# Fitting a minibinder to a TfoX domain

How can a small helical protein cover exposed hydrophobic side chains while also satisfying the charges beside them? This site, on a TfoX N-terminal domain-containing protein from Eubacteriales, poses that problem. Its strands and loops present methionines, leucines and aromatic rings, which favor burial, near charged groups that need water or a polar partner.

Target sequence: MAQKELALYVAEQLAPLGEIRYIPMMGGWLFYYREKLIGGIYGDGFAVKDTSVSRRFMPECREEVWTDTPAALLPCTILEDSGKLCQMVREMYSELPEPKAKKTRKRRRTTNGI

Starting binder, 68 residues: QNFLDSLSKGEKERYLRIFRDFAGRQGLLTPEFKRKFEIARPNMLAVIPLSADYLTPDQMEDLNKELQ

A model of the two together, with the target as the first chain:
């Protein structure tokens, strides 16, 4: 309940960017800008990818979310400032990873049994 | 209290199996991904952003359906 209300608010704050998509995942929410993950709601608020850009926009943020993982995130402290938030996400885009799993083809030519 | 604290040990193991099997079907079980998956596994919430870095939003929605 509360996480859905937060997800709607985050989406509203990001709306000026356009091309935002957010999906539920295991009681949280994933947020994408132009098909790249920008962050999400993973259990204690909105957090964004840890990049040189997000660190510059939030230089006072010293605490990382799940710092012992390969996908470190920063708590988003600028969520209430939609203009600044959108600018950060816009600038982050070039640093975000490209999805790599797009090559799966179930039918290489034809499947037997069809 | 976060979502992970509400899950039993068996539920966590089921979700991790679904993640790993789905990644295999997408061709993601490279040595690099497997290493990262093992690092993230003790904190199951970290598996979510790890998976989302490699999968498209459409693939994550497909995975989400399997988690149902």
């Amino acid at each position: 309940m509360a996480q859905k209300e937060l997800a709607l608010y985050v989406a509203e704050q990001l709306a000026p960017l356009g091309e935002i998509r957010y999906i539920p995942m295991m009681g949280g929410w994933l947020f994408y800008y132009r098909e790249k993950l920008i962050g999400g709601i993973y259990g204690d608020g909105f957090a964004v990818k840890d990049t040189s850009v997000s660190r510059r926009f939030m230089p006072e943020c010293r605490e990382e979310v799940w710092t012992d993982t390969p996908a470190a995130l920063l708590p988003c402290t600028i969520l209430e400032d939609s203009g600044k938030l959108c600018q950060m996400v816009r600038e982050m885009y070039s640093e975000l990873p490209e999805p790599k799993a797009k090559k799966t083809r179930k039918r290489r030519r034809t499947t037997n049994g069809i | 209290q976060n979502f992970l604290d509400s899950l039993s040990k068996g539920e966590k193991e089921r979700y991790l199996r679904i993640f790993r099997d789905f990644a295999g079907r997408q061709g993601l079980l490279t040595p690099e991904f497997k290493r990262k998956f093992e690092i993230a596994r003790p904190n199951m919430l970290a598996v979510i952003p790890l998976s989302a870095d490699y999968l498209t939003p459409d693939q994550m929605e497909d995975l989400n359906k399997e988690l149902q």

Every gain, loss or lack of change described here is estimated by computation rather than measured, as is every structure. Each mutant is compared with its parent, the best design so far, and its mutations carry forward only if it becomes the new parent. Residues belong to the binder unless marked as the target's.

## K36E and E61Q

K36 rests against target P70, while E61 forms a salt bridge with target R21. What follows from reversing the first charge and neutralizing the second?

Prediction: The mutant is expected to be a weaker binder. E36 loses its contact and Q61 hydrogen-bonds to target R21. The binder shifts, taking F3, Y15 and F19 off target M26. Losing the salt bridge may contribute.

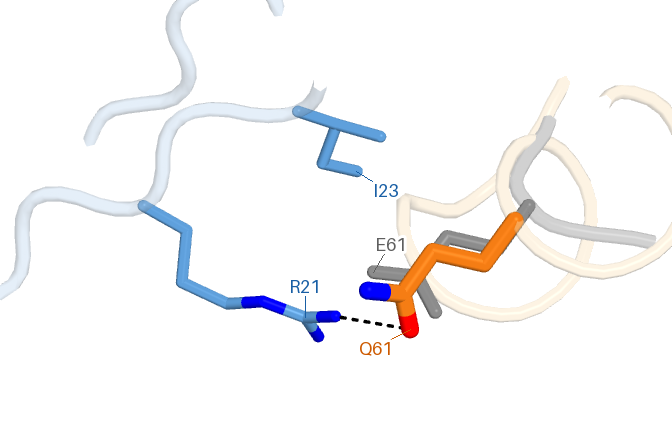
E61Q beside target R21 and I23, with the old side chain gray, the new one orange and target residues blue. Throughout, dashed lines are the polar contacts of just the one model drawn; the discussion ignores those that don't recur across predictions.

## A46Y, M60I and N64W

A46 touches target T69, M60 meets target M25 and L30, and N64 hydrogen-bonds to the backbone of target P24. Do two aromatics and an isoleucine suit these places?

Prediction: The mutations are predicted to be tolerated, and the parent stays. Y46 adds target W66, I60 adds target I23, and W64 lies along target P24, M25 and M26. Lost hydrogen bonds at positions 54 and 64 may offset the extra packing.

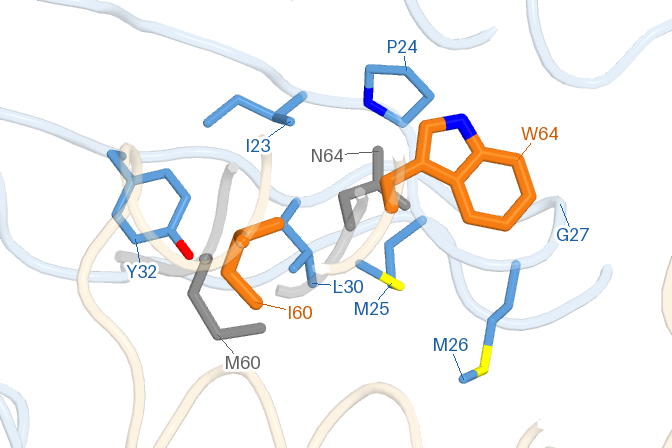
M60I and N64W near target I23, P24, M25, M26 and L30.

## G27K and L67A

The binder's loop residue G27 has no lasting target contact, while L67 in helix 4 touches target M26. What if the first grows and the second shrinks?

Prediction: The modelled interface deteriorates. Neither new residue holds a contact, and F19 leaves target M26. That methionine is probably less well covered, although replacing glycine could also strain the loop.

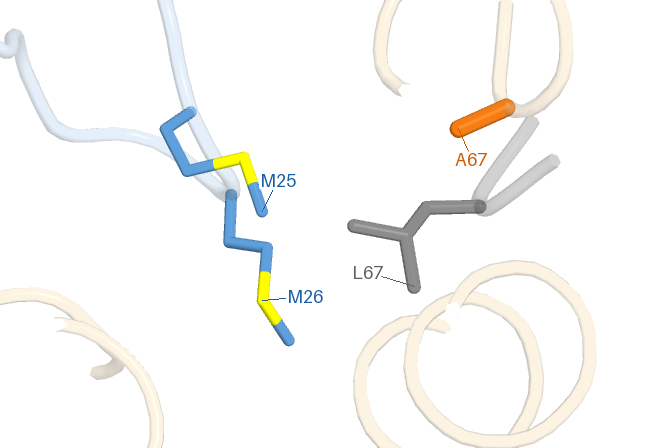
L67A beside target M25 and M26.

## F33Y and L55M

F33 in helix 2 makes no regular target contact, and loop residue L55 grazes target Y32, P99 and A101. Do two conservative mutations matter?

Prediction: The pair is predicted to improve binding, and this mutant becomes the parent. Y33 remains off the interface, M55 only brushes target Y32 and P99, and I48 loses target L30. These contacts do not explain the gain.

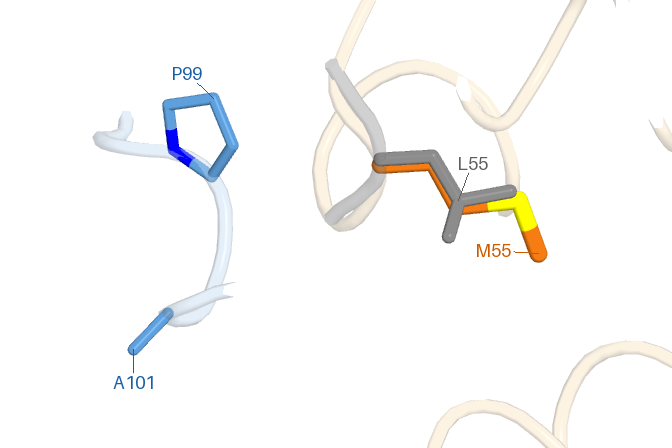
L55M near target P99 and A101.

## F3Y, L4E and P57D

F3 and L4 lie against target M26, while P57 begins helix 4 beside target R21, Y32 and E35. How do more polar replacements fare?

Prediction: This mutant is inferior by the score. Y3 keeps its contacts and D57 gains a salt bridge to target R21, but E4 leaves target M26. The new charge pair may not repay the loss of leucine's packing and proline's rigidity.

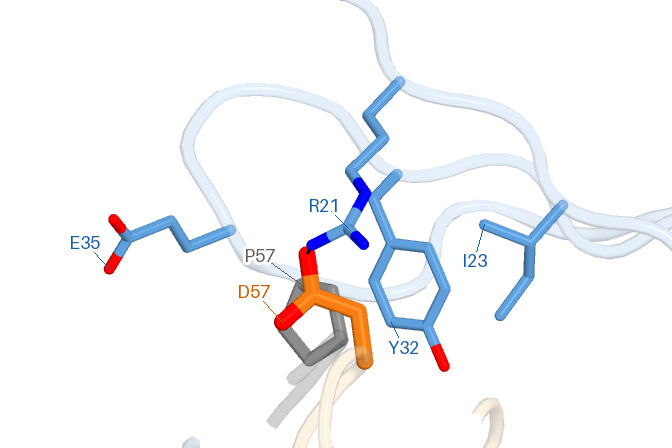
P57D among target R21, I23, Y32 and E35.

## I48F and M55F

I48 in helix 3 contacts target M26 and Y42, and M55 skims target Y32 and P99. Does phenylalanine suit both positions?

Prediction: The combination is predicted to impair binding. F48 keeps the same partners, F55 makes only glancing contact, and M44 loses target M26. The ring at position 48 may crowd its neighbors.

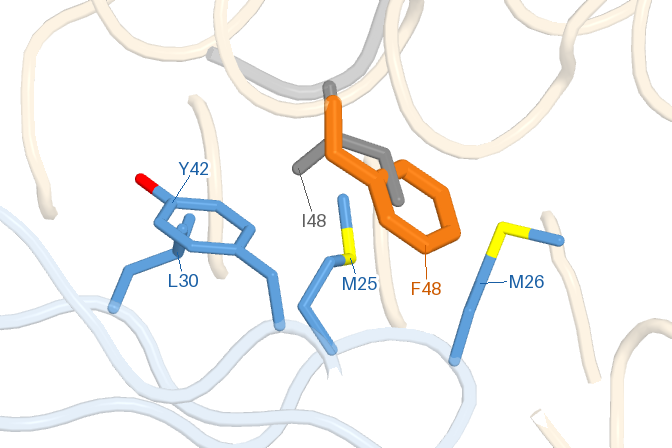
I48F among target M25, M26, L30 and Y42.

## L28D and P57R

Loop residue L28 leans on target K100, and P57 sits by target R21 and E35. What happens when both become charged?

Prediction: A weaker binder is expected. D28 disengages, while R57 pairs with target E35 but approaches the positive target R21. The binder shifts, and L4, F19 and M44 lose target M26. Repulsion and lost packing are both plausible causes.

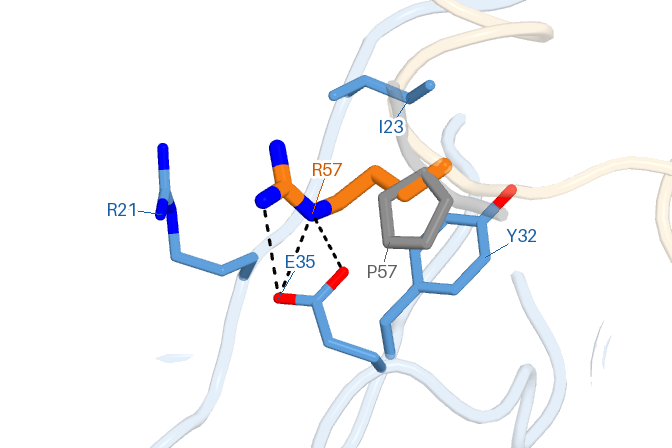
P57R among target R21, I23, Y32 and E35.

## L7Y and M60Y

L7 hardly reaches target M26, and M60 lies on target M25 and L30. What do two tyrosines bring?

Prediction: The modelled interface deteriorates sharply. Y7 now meets target M26 and Y60 keeps both partners, but N64 loses target M25. The rings may fit awkwardly, though the contacts hardly account for so large a decline.

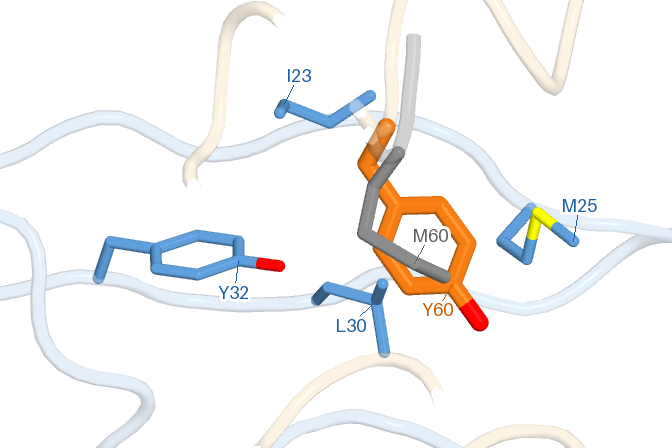
M60Y near target I23, M25, L30 and Y32.

## L4G and Q26D

L4 covers part of target M26, and Q26 in helix 1 grazes target K103. Can glycine and aspartate take their places?

Prediction: The pair is predicted to be severely damaging. No reliable bound arrangement emerges, so new contacts are unknown. Glycine removes a hydrophobic side chain, and aspartate may destabilize the helix.

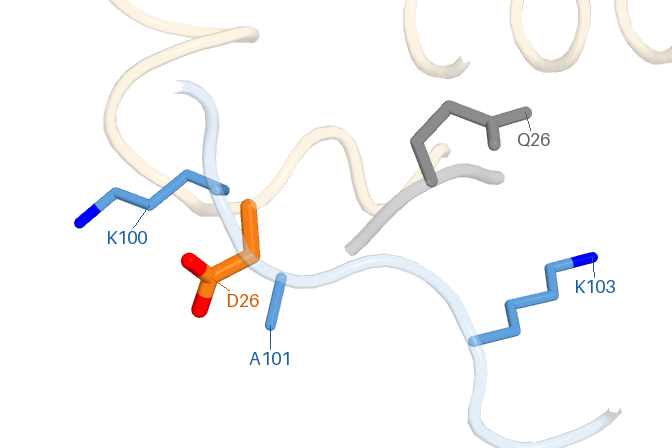
Q26D, with the mutant laid onto the parent's pose, near target K100, A101 and K103.

## Q1R and I48W

Q1 has no settled target partner, while I48 meets target M26 and Y42. What comes of arginine at the terminus and tryptophan in the interface?

Prediction: Binding is predicted to be impaired. R1 stays free. W48 touches target M25 and M26 and hydrogen-bonds to the latter's backbone, but gives up target Y42. M44 again loses target M26, suggesting crowding, as with phenylalanine.

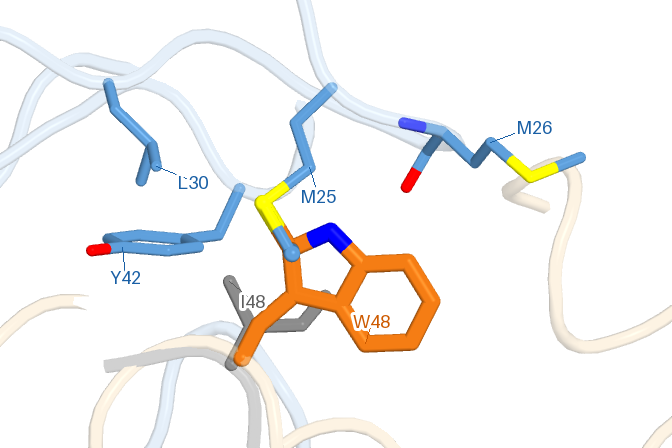
I48W among target M25, M26, L30 and Y42.

## Q1P, N2S and N64Y

Q1 and N2 lie off the interface, while N64 touches target M25 and hydrogen-bonds to target P24. What does a ring there do, alongside an altered terminus?

Prediction: This mutant is expected to be a stronger binder and becomes the parent. P1 and S2 remain unengaged. Y64 trades the hydrogen bond for packing against target P24 and M25, and M55 gains a backbone hydrogen bond to target Y32. Either change could help, but no mutation is isolated.

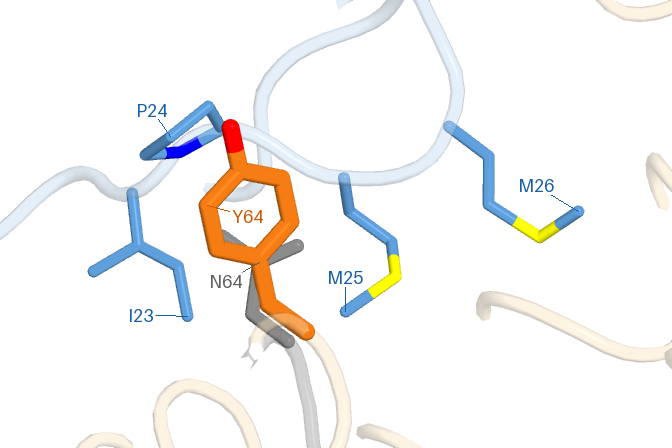
N64Y beside target I23, P24, M25 and M26.

## F3M and M55V

F3 rests on target M26 and G27, and M55 has its backbone hydrogen bond to target Y32. Are other hydrophobic shapes equivalent?

Prediction: By the score, the mutant is inferior. M3 keeps both contacts, but V55 loses the hydrogen bond. Valine's branching near the backbone may reshape the loop.

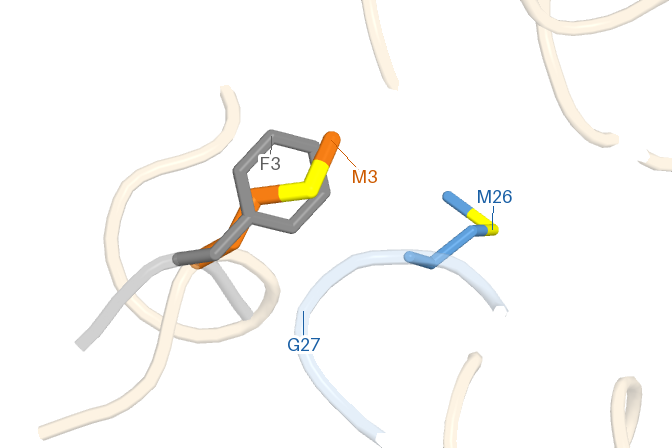
F3M beside target M26 and G27.

## L4F, L50S and L67N

L4 and L67 both contact target M26, and L50 brushes target A71. What happens when these leucines become one aromatic and two polar residues?

Prediction: A much weaker binder is expected, and it cannot be placed on the target with confidence. The polar residues may undermine hydrophobic packing, at the interface or within the binder.

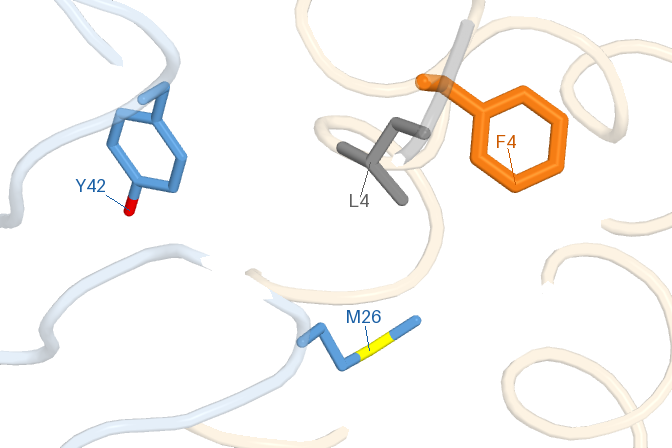
L4F near target M26 and Y42.

## Y15G, M55F and Y64N

Y15 in helix 1 touches target M26, M55 hydrogen-bonds to target Y32, and Y64 covers target P24 and M25. What follows from removing two rings and adding another?

Prediction: The modelled interface deteriorates greatly. G15 scarcely reaches target M26, and both A52 and F55 lack the parent's hydrogen bonds to target Y32, although N64 regains its bond to target P24. Glycine probably costs both packing and helix stability.

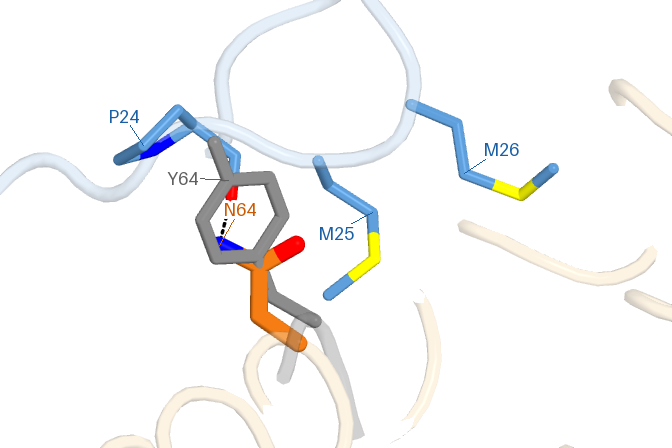
Y64N beside target P24, M25 and M26.

## Y54W and Q59E

Y54 lies against target K100, their backbones hydrogen-bonded, and Q59 grazes target A101. Do a larger ring and an acid suit this basic stretch?

Prediction: They are predicted to be strongly damaging. W54 adds a backbone bond to target A101, and E59 only skims target A101 and R105. Meanwhile I48, A52 and D53 lose contacts with target L30, Y32 and P97, respectively, suggesting that helix 3 sits less well.

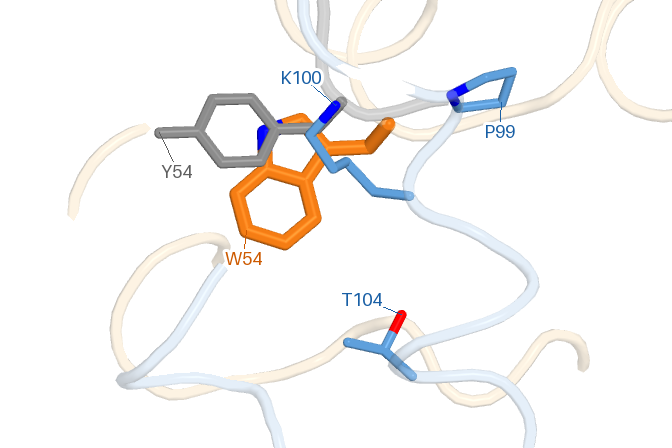
Y54W near target P99, K100 and T104.

## F3Y and L4I

F3 and L4 both touch target M26. Does an added hydroxyl or a relocated branch make a difference?

Prediction: Together they are predicted to impair binding. Both keep their contacts, yet A52 and M55 lose their hydrogen bonds to target Y32. Local packing offers no clear explanation for this distant effect.

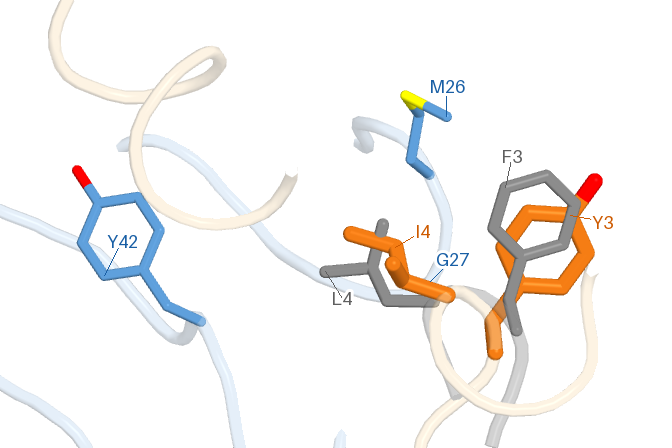
F3Y and L4I near target M26, G27 and Y42.

## N43Q, Y54D and M55F

N43 now has no stable target contact, Y54 holds target K100, and M55 bonds to target Y32. How do a longer amide, an acid and a ring fare?

Prediction: The mutant is far inferior by the score, with no dependable binding geometry. Aspartate may be unable to replace tyrosine's packing against the lysine, and M55F again accompanies a decline.

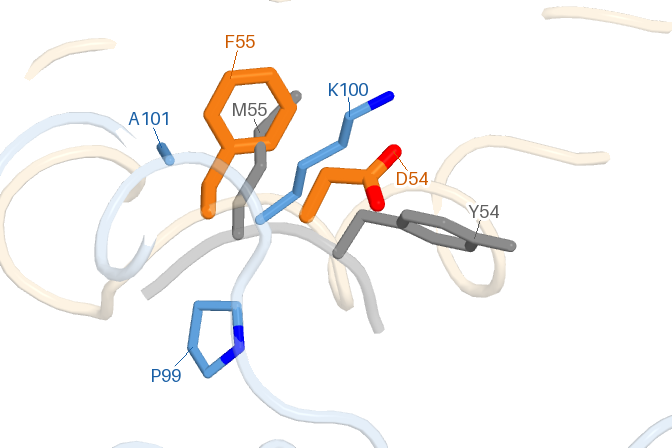
Y54D and M55F near target P99, K100 and A101.

## L4N, Y15F and Q59G

L4 and Y15 contact target M26, while Q59 in helix 4 brushes target A101. What results from making the first polar and trimming the others?

Prediction: Binding is predicted to be greatly impaired. F15 retains target M26, but N4 and G59 disengage, M55 loses its hydrogen bond, and M60 trades target M25 for target L30. Reduced methionine cover and a looser helix are plausible causes.

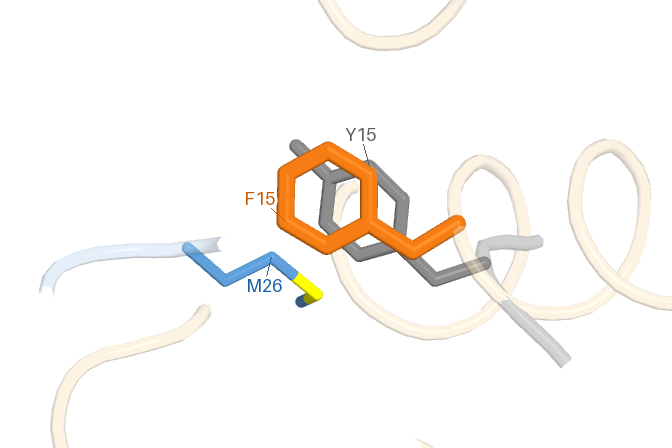
Y15F beside target M26.

## R20W and P49I

R20 in helix 1 has no persistent target partner, and P49 in helix 3 touches target A71. What do two hydrophobic replacements do?

Prediction: The pair is predicted to be highly advantageous, and this mutant becomes the parent. I49 reaches target L37, A71 and L73, although M55 loses its hydrogen bond. Isoleucine probably fills a hydrophobic patch and may steady the helix. W20 stays off the interface, but its contribution cannot be excluded.

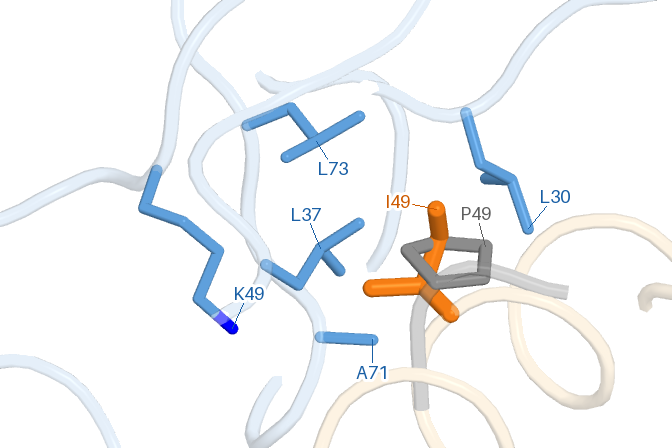
P49I among target L30, L37, K49, A71 and L73.

## What this target wants

The best design carries Q1P, N2S, R20W, F33Y, P49I, L55M and N64Y. Its interface is modelled with confidence, and it is expected to be a much stronger binder than the starting design.

Final sequence: PSFLDSLSKGEKERYLRIFWDFAGRQGLLTPEYKRKFEIARPNMLAVIILSADYMTPDQMEDLYKELQ

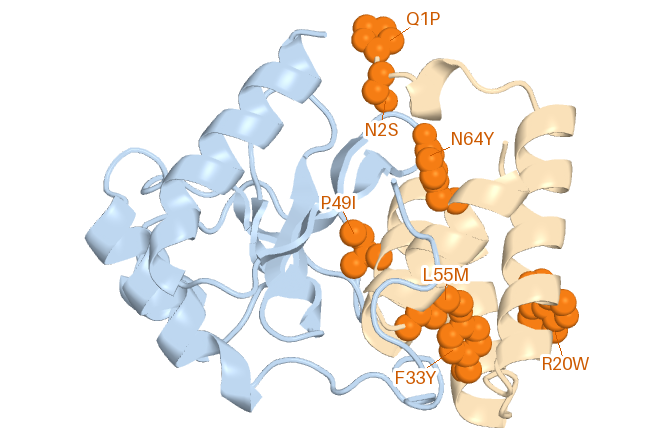
The final complex, with the target pale blue, the binder pale orange and side chains that differ from the start as orange spheres.

Because the mutations come in groups, preferences at single positions remain inferences. The predictions favor a hydrophobic enclosure for target M26, built from F3, L4, Y15, F19, M44, I48 and L67. They also favor isoleucine at position 49 against target L37, A71 and L73, methionine at 55, and M60 and Y64 over target M25.

Around this packing, the favored design keeps salt bridges from D53 to target K49 and from D58 and E61 to target R21. Backbone hydrogen bonds join A52 to target Y32 and Y54 to target K100.

The predictions argue against aromatic bulk at position 48, either charge in place of P57, small or polar residues at 67, glycine at helical positions 15 and 59, and replacing L4 or Y54. Above all, they favor adding hydrophobic contact where it leaves the existing cover of target M26 intact.